# Fitting an antibody around a loop phenylalanine on a bacterial glyoxalase-family protein

A phenylalanine sits in a loop just past the end of a strand, with a valine close by and a glutamate next door. It belongs to our target, a bacterial glyoxalase/fosfomycin resistance/dioxygenase domain-containing protein, and the binder facing it is an antibody Fv. All structures and binding outcomes here come from computation, not measurement.

The target sequence: MIIPNLLVTDIEKSLSFYRDILGMELVVLVSPQKDVSFEGNGAGAAFATLEWKNQNNKNNEAQSGGQIMLQTAQSLADELPIYSSENSPTPSGTIYFRGLSPEIILNKVPQNIIVKGPLQQWYGMNELYLRDPDGYIICVGIPIGNAPQ

The starting antibody: VH: DVQLQESGPSLVKPSQTLSLTCSVTGDYVAARVWSWIRKFPGNRLEYMGFVAIGDLTGYNPSLKSRISITRDTSKNQYYLDLNSVTTEDTATYYCANGKLEYWGQGTLVTVSA VL: DIVLTQSPATLSVTPGNSVSLSCRASQSIGTSLHWYQQKSHESPRLLIKYASTRESGIPSRFSGSGSGTDFTLSINSVETEDFGMYFCQQSKDSIFTFGGGTKLEIK

Here is the predicted structure of the unmutated complex.
Amino acid sequence: MIIPNLLVTDIEKSLSFYRDILGMELVVLVSPQKDVSFEGNGAGAAFATLEWKNQNNKNNEAQSGGQIMLQTAQSLADELPIYSSENSPTPSGTIYFRGLSPEIILNKVPQNIIVKGPLQQWYGMNELYLRDPDGYIICVGIPIGNAPQ
Amino acid sequence: DVQLQESGPSLVKPSQTLSLTCSVTGDYVAARVWSWIRKFPGNRLEYMGFVAIGDLTGYNPSLKSRISITRDTSKNQYYLDLNSVTTEDTATYYCANGKLEYWGQGTLVTVSA
Amino acid sequence: DIVLTQSPATLSVTPGNSVSLSCRASQSIGTSLHWYQQKSHESPRLLIKYASTRESGIPSRFSGSGSGTDFTLSINSVETEDFGMYFCQQSKDSIFTFGGGTKLEIK
């Protein structure tokens, strides 16, 4: 399993995207003082873990989703001093969340964060590309019945 | 599917340390928050604590001087150590995930001389 | 600590009738209240999360309501398989607490 750890400016803003729009579940919030909570809007948080479940349904592999981690610049610099606490996100790639359905999400998505789609791709995926609060490009997608094997 | 299984001694003498193992299949211990809960005779449930990412822990204040929850991500297991037990620690012990959605079957631990 | 007080301690009911179980919190916990069923020799089973959201696979005769300090689990048309213990649990604090339980038994 690979778990991306994204540098974010504000975990509360990131939760409004990943939890409230994309429908991910909050696993844990950690404060700068290392206090753990399992609920909240992320205000003042230093770190969060979110997870998603496969939404393309009946053959649910309950454990086939994934996780994403979100971390502030100060928290990341405290753990890895090669980073600066003054760093800002500088996204240069796309993150694909396989198993999050564009149709389920679309009615929650503000138009101004849609980068591309929804569309059916030649390789058998229904996809939607979004911009998160820090400029990360996020693709959500599920198979359309003829997905590559 | 996620399955949790408690293992360890069923009988512990007073003043000893109660040590239990939870083995997890179908998920990664490193990826989640994991909990210990116990049920006393008389059907009272007590949340004991959790271990989370970065080995961060939280313990029930009534236990904090005696409890340790640790994990070994290479074995996909997490552990309960409860020091200086008394007969009042006789209970069925459960492992569960952080949101208490998945529970082990439970293991009865009796503390007696 | 957040104390949860369940009432009644025991509730006797004839199958087919409806019942309500109460859980009262010592301070406001918003909707961070969850309900569990535990039958003899089984592990607890999550029924209702966040006061009113039914867990997947739970029959529609189970419903939850409330916010703040007062919460209710309702069982419409109790079936014989519903007898057992019911617990509430709060998640407002990362150190959870449980109510003392309500035993649902056949009248």

Residues are numbered sequentially along each chain, without an antibody numbering scheme. Antibody residues are labelled heavy-chain or light-chain, and the rest are the target's.

That phenylalanine is Phe38, initially surrounded by heavy-chain Val33 and Phe50 and light-chain Ser94 and Phe96. Each variant is compared with the baseline, the best design so far.

## Around Phe38 and Phe47

Heavy-chain Asp27Gly with light-chain Ser94Asn/Phe96Lys is predicted to destabilize the complex severely. Heavy-chain Asp27 has no steady contact to lose, but both light-chain residues lie against Phe38, and light-chain Ser94 also hydrogen bonds to the Val36 backbone. The variant cannot be placed on the target with confidence. A charge replacing an aromatic neighbour of Phe38 is a plausible cause, though the three substitutions cannot be separated.

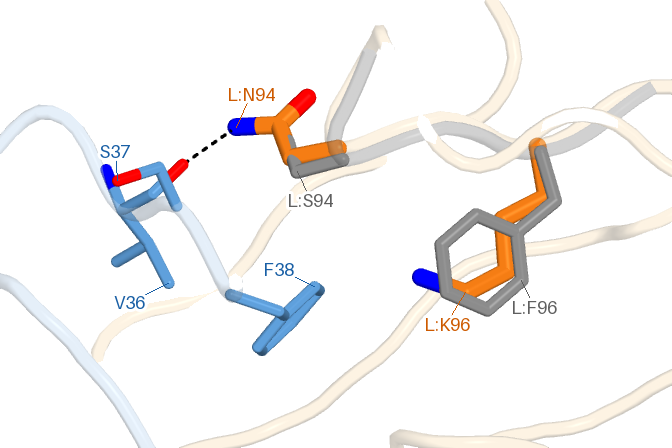
Light-chain Ser94Asn/Phe96Lys near Val36, Ser37 and Phe38, with old side chains gray, new ones orange and target residues blue. Throughout, dashed lines are the polar contacts of just the one model drawn; the discussion ignores those that don't recur across predictions.

Heavy-chain Ile53Arg, in CDR-H2, ranks about level with the baseline. Isoleucine rests against Phe47, and arginine keeps that contact while also reaching Met69. Its long hydrocarbon stem can apparently stand in for a nonpolar side chain. With no clear gain, isoleucine stays.

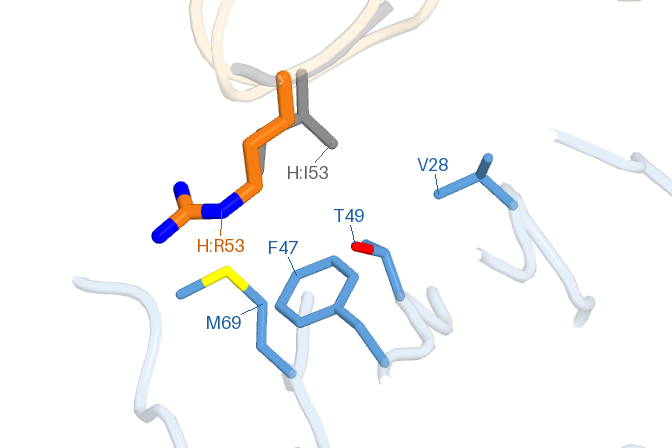
Heavy-chain Ile53Arg with target Val28, Phe47, Thr49 and Met69.

With heavy-chain Phe50Met, the antibody is far less likely to bind, by the model. The original ring touches both Val36 and Phe38, whereas methionine leaves no reliable docked arrangement. Methionine is hydrophobic too, so the ring's flat, rigid shape probably matters.

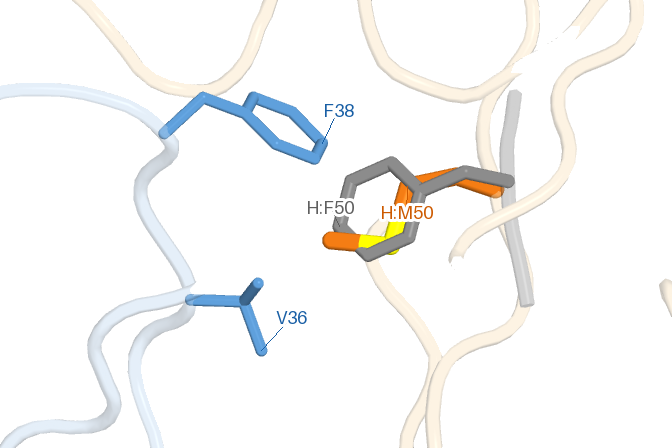
Heavy-chain Phe50Met beside target Val36 and Phe38.

Heavy-chain Gly54Trp is predicted to stabilize the complex. Glycine makes no lasting contact, while tryptophan covers Val30 and Phe47 and both touches and hydrogen bonds to Glu79, on a helix. An indole, with its broad nonpolar face and NH donor, seems well suited to a greasy patch with an acidic edge. This variant becomes the baseline.

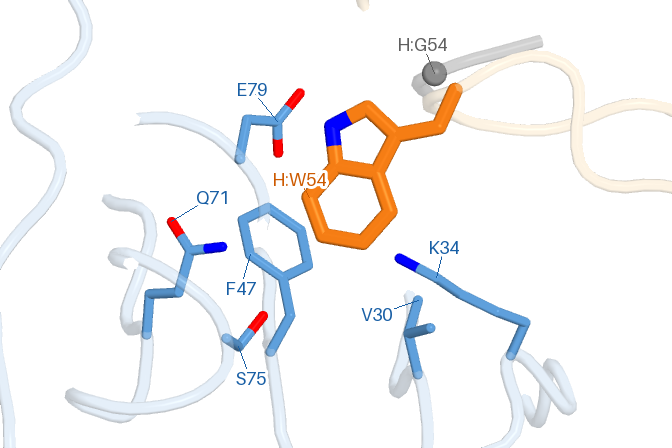
Heavy-chain Gly54Trp among target Val30, Lys34, Phe47 and Glu79.

## CDR-H1 and the strands nearby

Heavy-chain Arg32Asn ranks higher and is carried forward. Arginine forms a salt bridge with Glu51, and asparagine gives that up for a faint touch on Val27. The contacts do not explain the gain, although exposed salt bridges often repay little of the cost of ordering and desolvating their side chains.

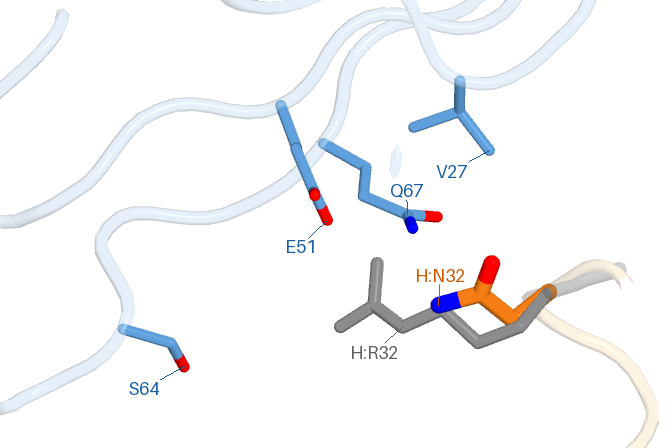
Heavy-chain Arg32Asn with target Val27, Glu51, Ser64 and Gln67.

Combining heavy-chain Val33Gly/Ile53Phe with light-chain Ser94Asp gives what is expected to be a much weaker binder. Heavy-chain Val33 fits against Val28 and Phe38, but glycine only grazes Val27 and Phe38. The light-chain aspartate loses serine's Val36 hydrogen bond and its Phe38 contact, and heavy-chain Asp27 ends up near the like-charged Glu51. The new phenylalanine adds Val28 and Thr49 to the Phe47 contact, yet stripping the surroundings of Phe38 may outweigh that. The baseline stands.

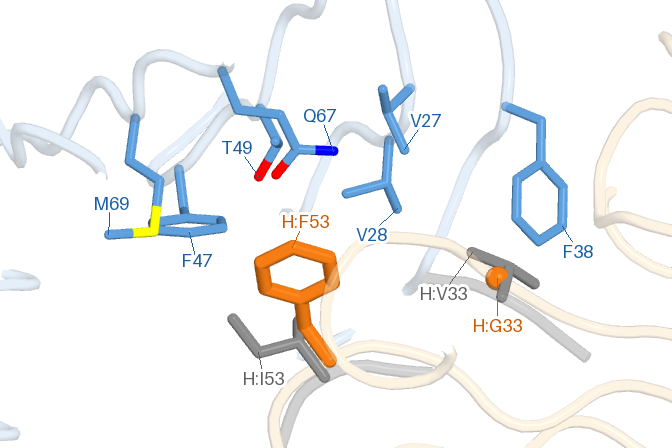
Heavy-chain Val33Gly/Ile53Phe near target Val28, Phe38, Phe47 and Thr49.

## The Val30 patch and CDR-H3

Heavy-chain Trp54Tyr/Lys99Arg plus light-chain Phe96Ile ranks far lower. In this baseline the tryptophan lies across Val30, Lys34 and Phe47, whereas tyrosine merely skims Phe47 and Glu79. The light-chain isoleucine loses Phe38. Arginine keeps lysine's Glu25 salt bridge and Leu26 backbone hydrogen bond, and adds a bridge to Glu51. The lost aromatic contacts are the likelier culprits, though neither is isolated here.

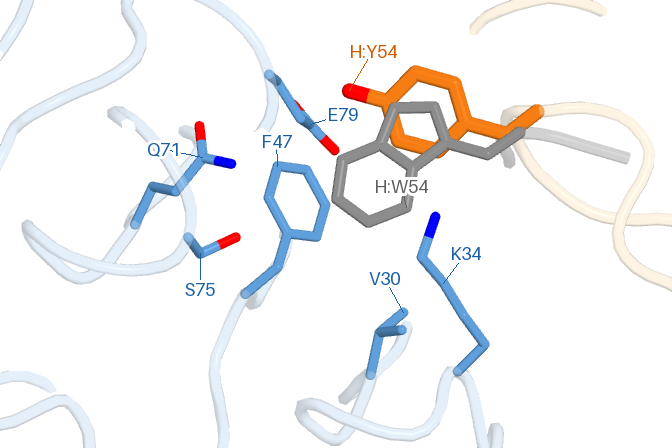
Heavy-chain Trp54Tyr with target Val30, Lys34, Phe47 and Glu79.

Heavy-chain Leu56Met is predicted to destabilize the complex. Leucine nestles against Val30, Lys34 and Val36. Methionine keeps the valines but lets go of Lys34, as does neighbouring heavy-chain Trp54. A branched side chain seems to fill this corner better, and leucine is retained.

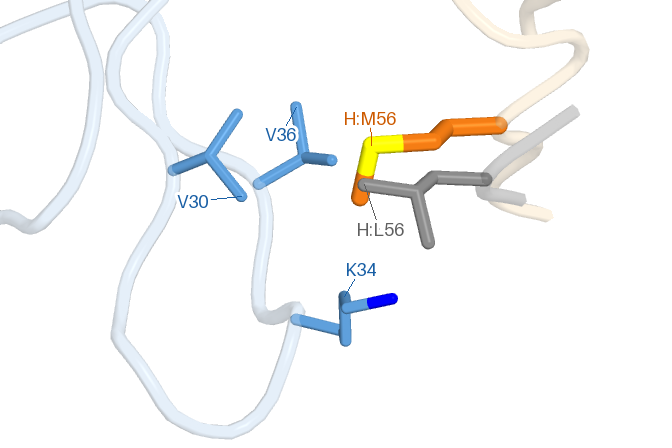
Heavy-chain Leu56Met beside target Val30, Lys34 and Val36.

Heavy-chain Ile53Val/Leu56Gln with light-chain Lys92Arg is much less likely to bind, by the model. Valine still meets Phe47, and the light-chain arginine brushes Glu39 just as lysine does. Glutamine, however, holds only Val36, losing Val30 and Lys34. A polar amide in this nonpolar corner is the natural suspect, in line with the methionine result, but the other substitutions may contribute.

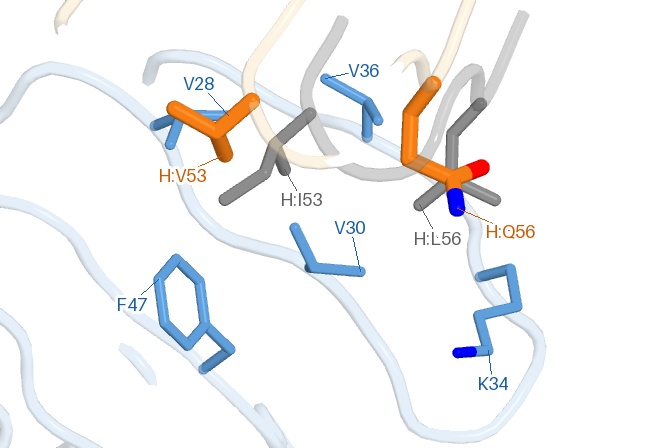
Heavy-chain Ile53Val/Leu56Gln with target Val30, Lys34, Val36 and Phe47.

Reversing a CDR-H3 charge with heavy-chain Lys99Asp yields a design expected to be a weaker binder. Lysine pairs with Glu25 and hydrogen bonds to the Leu26 backbone. Aspartate does neither and sets a negative charge near Glu25, so both lost attraction and new repulsion probably count. Lysine stays.

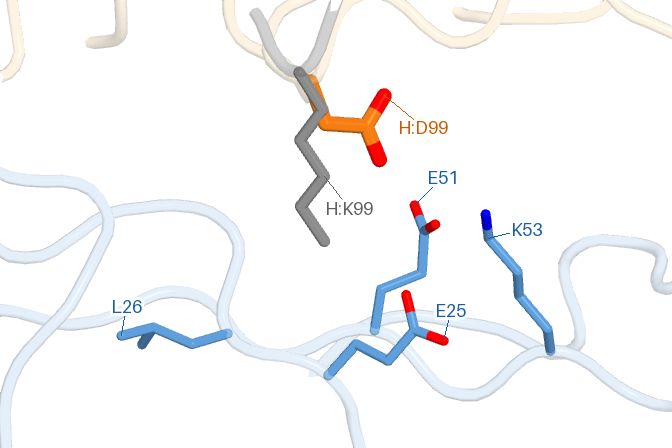
Heavy-chain Lys99Asp near target Glu25, Leu26, Glu51 and Lys53.

Heavy-chain Ile53Ala ranks lower than the baseline. Alanine no longer reaches Phe47, and next door heavy-chain Trp54 trades its Lys34 contact for a hydrogen bond to Glu79. Since isoleucine and arginine both touch Phe47 and fare alike, this position appears to need enough length to meet that ring.

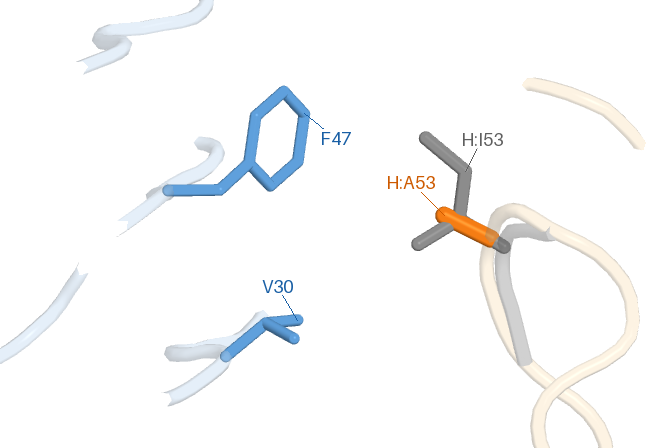
Heavy-chain Ile53Ala with target Val30 and Phe47.

## The acidic residues Glu39 and Glu79

Light-chain Ser32Asn leaves predicted binding essentially unchanged. Serine hydrogen bonds to Glu39, while asparagine simply leans against it, joined by light-chain Tyr50 and Ser91. The closer fit may offset the lost bond, and the substitution is not kept.

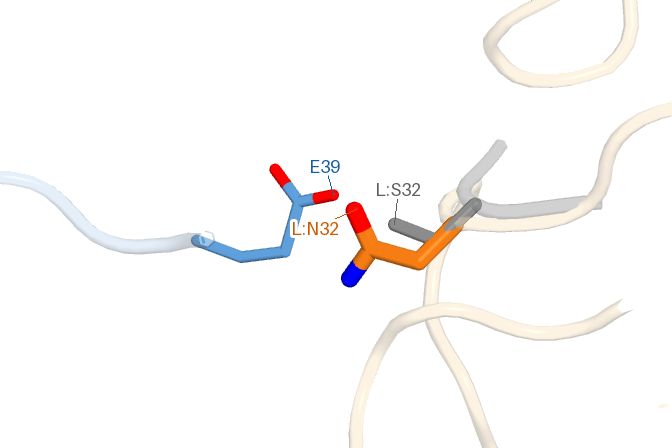
Light-chain Ser32Asn beside target Glu39.

Heavy-chain Ile53Arg/Glu101Arg together with light-chain Ser32Tyr is expected to be a stronger binder and becomes the baseline. Heavy-chain Arg53 keeps the Phe47 contact and now forms a salt bridge with Glu79, to which heavy-chain Trp54 also hydrogen bonds. The new tyrosine replaces serine's hydrogen bond with close contact to Glu39, alongside light-chain Tyr50 and Ser91.

There are apparent costs. Heavy-chain Arg101 sits near the like-charged Lys53, where glutamate had no steady contact. Heavy-chain Ala31 loses its backbone hydrogen bond to Gln67, heavy-chain Trp54 leaves Lys34, and heavy-chain Lys99 loses its Glu25 bridge. No single substitution can take the credit, especially as heavy-chain Ile53Arg alone was neutral in the starting design.

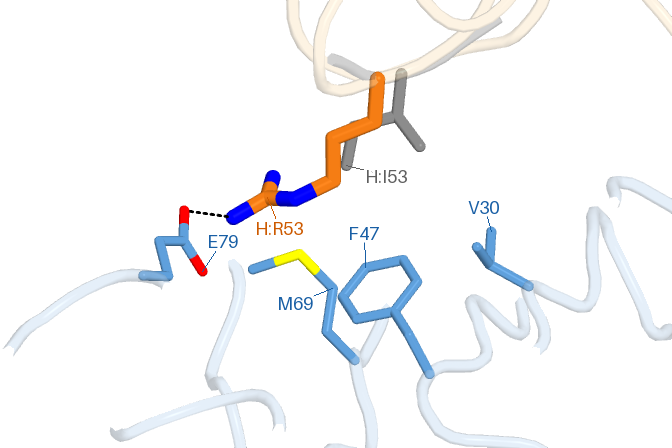
Heavy-chain Ile53Arg with target Val30, Phe47, Met69 and Glu79.

Heavy-chain Trp54Gly is predicted to destabilize the complex. Glycine forfeits the contacts with Val30, Phe47 and Glu79, hydrogen bond included. This mirrors the earlier gain and suggests that the indole still contributes with an arginine beside it, so tryptophan remains.

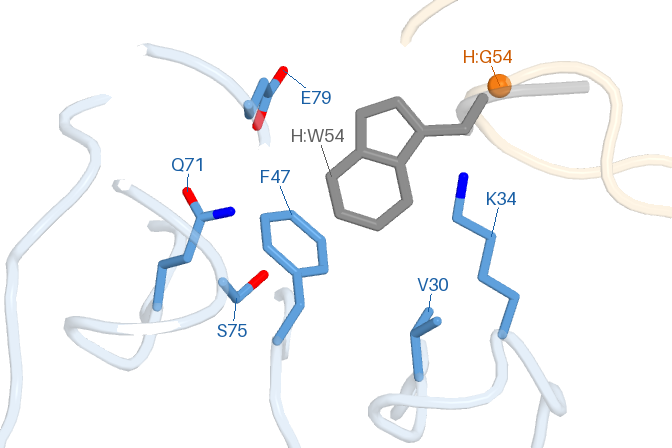
Heavy-chain Trp54Gly among target Val30, Lys34, Phe47 and Glu79.

Heavy-chain Asn32Ser with light-chain Tyr50Leu/Lys92Leu ranks about the same, leaving the baseline in place. Serine, like asparagine, only grazes Val27, and it drops a faint Gln67 contact. Light-chain Tyr50 hydrogen bonds to and rests against Glu39, which its replacement hardly reaches, and light-chain Leu92 loses lysine's slight touch there. Meanwhile heavy-chain Arg101 gains salt bridges with Glu25 and Glu51. Gains and losses may cancel, or these contacts may matter little.

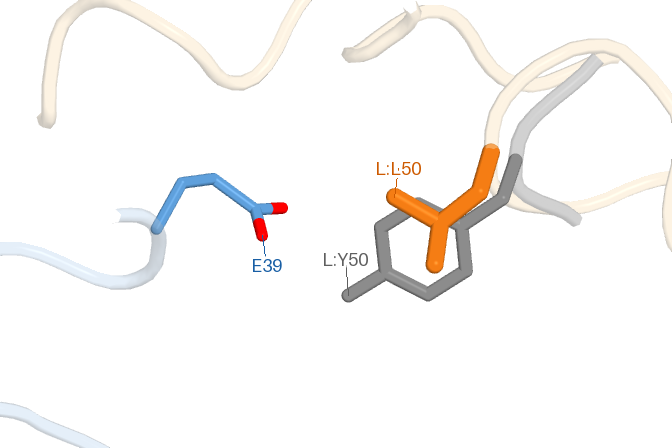
Light-chain Tyr50Leu beside target Glu39.

Heavy-chain Arg53Ile/Trp54Gly with light-chain Tyr32Ser is far less likely to bind, by the model. Isoleucine keeps Phe47, but both heavy-chain links to Glu79 vanish, along with tryptophan's cover of Val30 and Phe47. The light-chain serine regains its Glu39 hydrogen bond, and heavy-chain Ala31 its bond to Gln67. The drop exceeds that from removing tryptophan alone, suggesting that heavy-chain Arg53, light-chain Tyr32 or both also help. The baseline is kept.

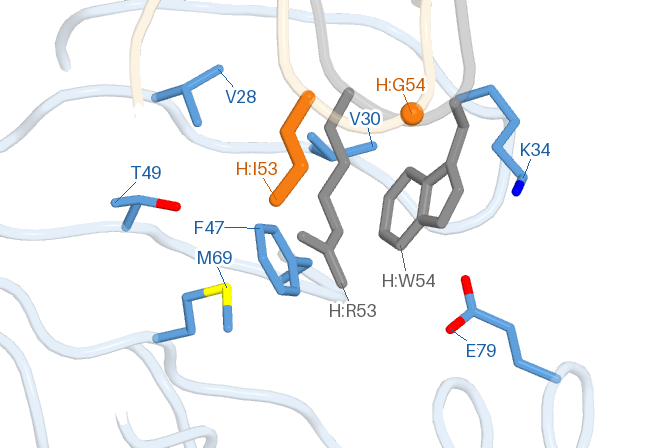
Heavy-chain Arg53Ile/Trp54Gly with target Val30, Phe47, Met69 and Glu79.

## The interface as a whole

The best design carries heavy-chain Arg32Asn/Ile53Arg/Gly54Trp/Glu101Arg and light-chain Ser32Tyr. It ranks far higher than the start, and its interface is modelled with confidence.

Its sequence: VH: DVQLQESGPSLVKPSQTLSLTCSVTGDYVAANVWSWIRKFPGNRLEYMGFVARWDLTGYNPSLKSRISITRDTSKNQYYLDLNSVTTEDTATYYCANGKLRYWGQGTLVTVSA VL: DIVLTQSPATLSVTPGNSVSLSCRASQSIGTYLHWYQQKSHESPRLLIKYASTRESGIPSRFSGSGSGTDFTLSINSVETEDFGMYFCQQSKDSIFTFGGGTKLEIK

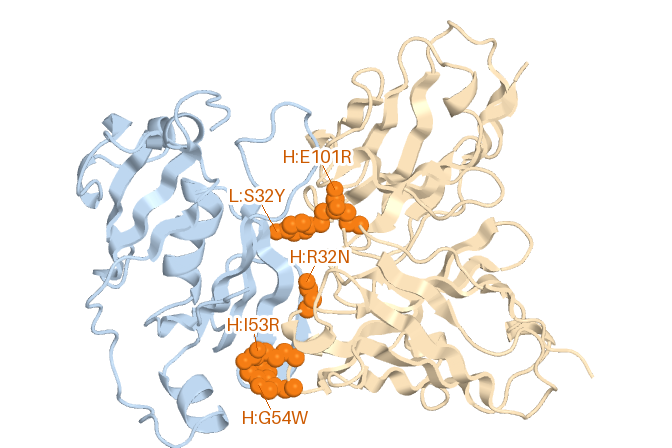
The final complex, with the target pale blue, the antibody pale orange and side chains that differ from the start as orange spheres.

The predictions favor a snug, largely nonpolar surround for Phe38 and Val36. The aromatic ring at heavy-chain 50 has the most direct support. Heavy-chain Val33 and light-chain Ser94 and Phe96 look worth keeping too, though they were only changed in combinations.

Across Val30, Phe47 and Glu79, the predictions favor tryptophan at heavy-chain 54, a branched leucine at heavy-chain 56, and a side chain at heavy-chain 53 long enough to reach Phe47, where arginine can also pair with Glu79. Near Glu25 and Leu26, they prefer a positive hydrogen bond donor at heavy-chain 99. The light-chain positions around Glu39 seem more tolerant, and heavy-chain 32 does better with a small polar residue than with arginine, despite the lost salt bridge.

What the predictions disfavor is shrinking or charging the neighbours of Phe38, leaving the Val30 and Phe47 patch uncovered, swapping fitted hydrophobic side chains for flexible or polar ones at heavy-chain 50 and 56, and putting an acid at heavy-chain 99, next to Glu25.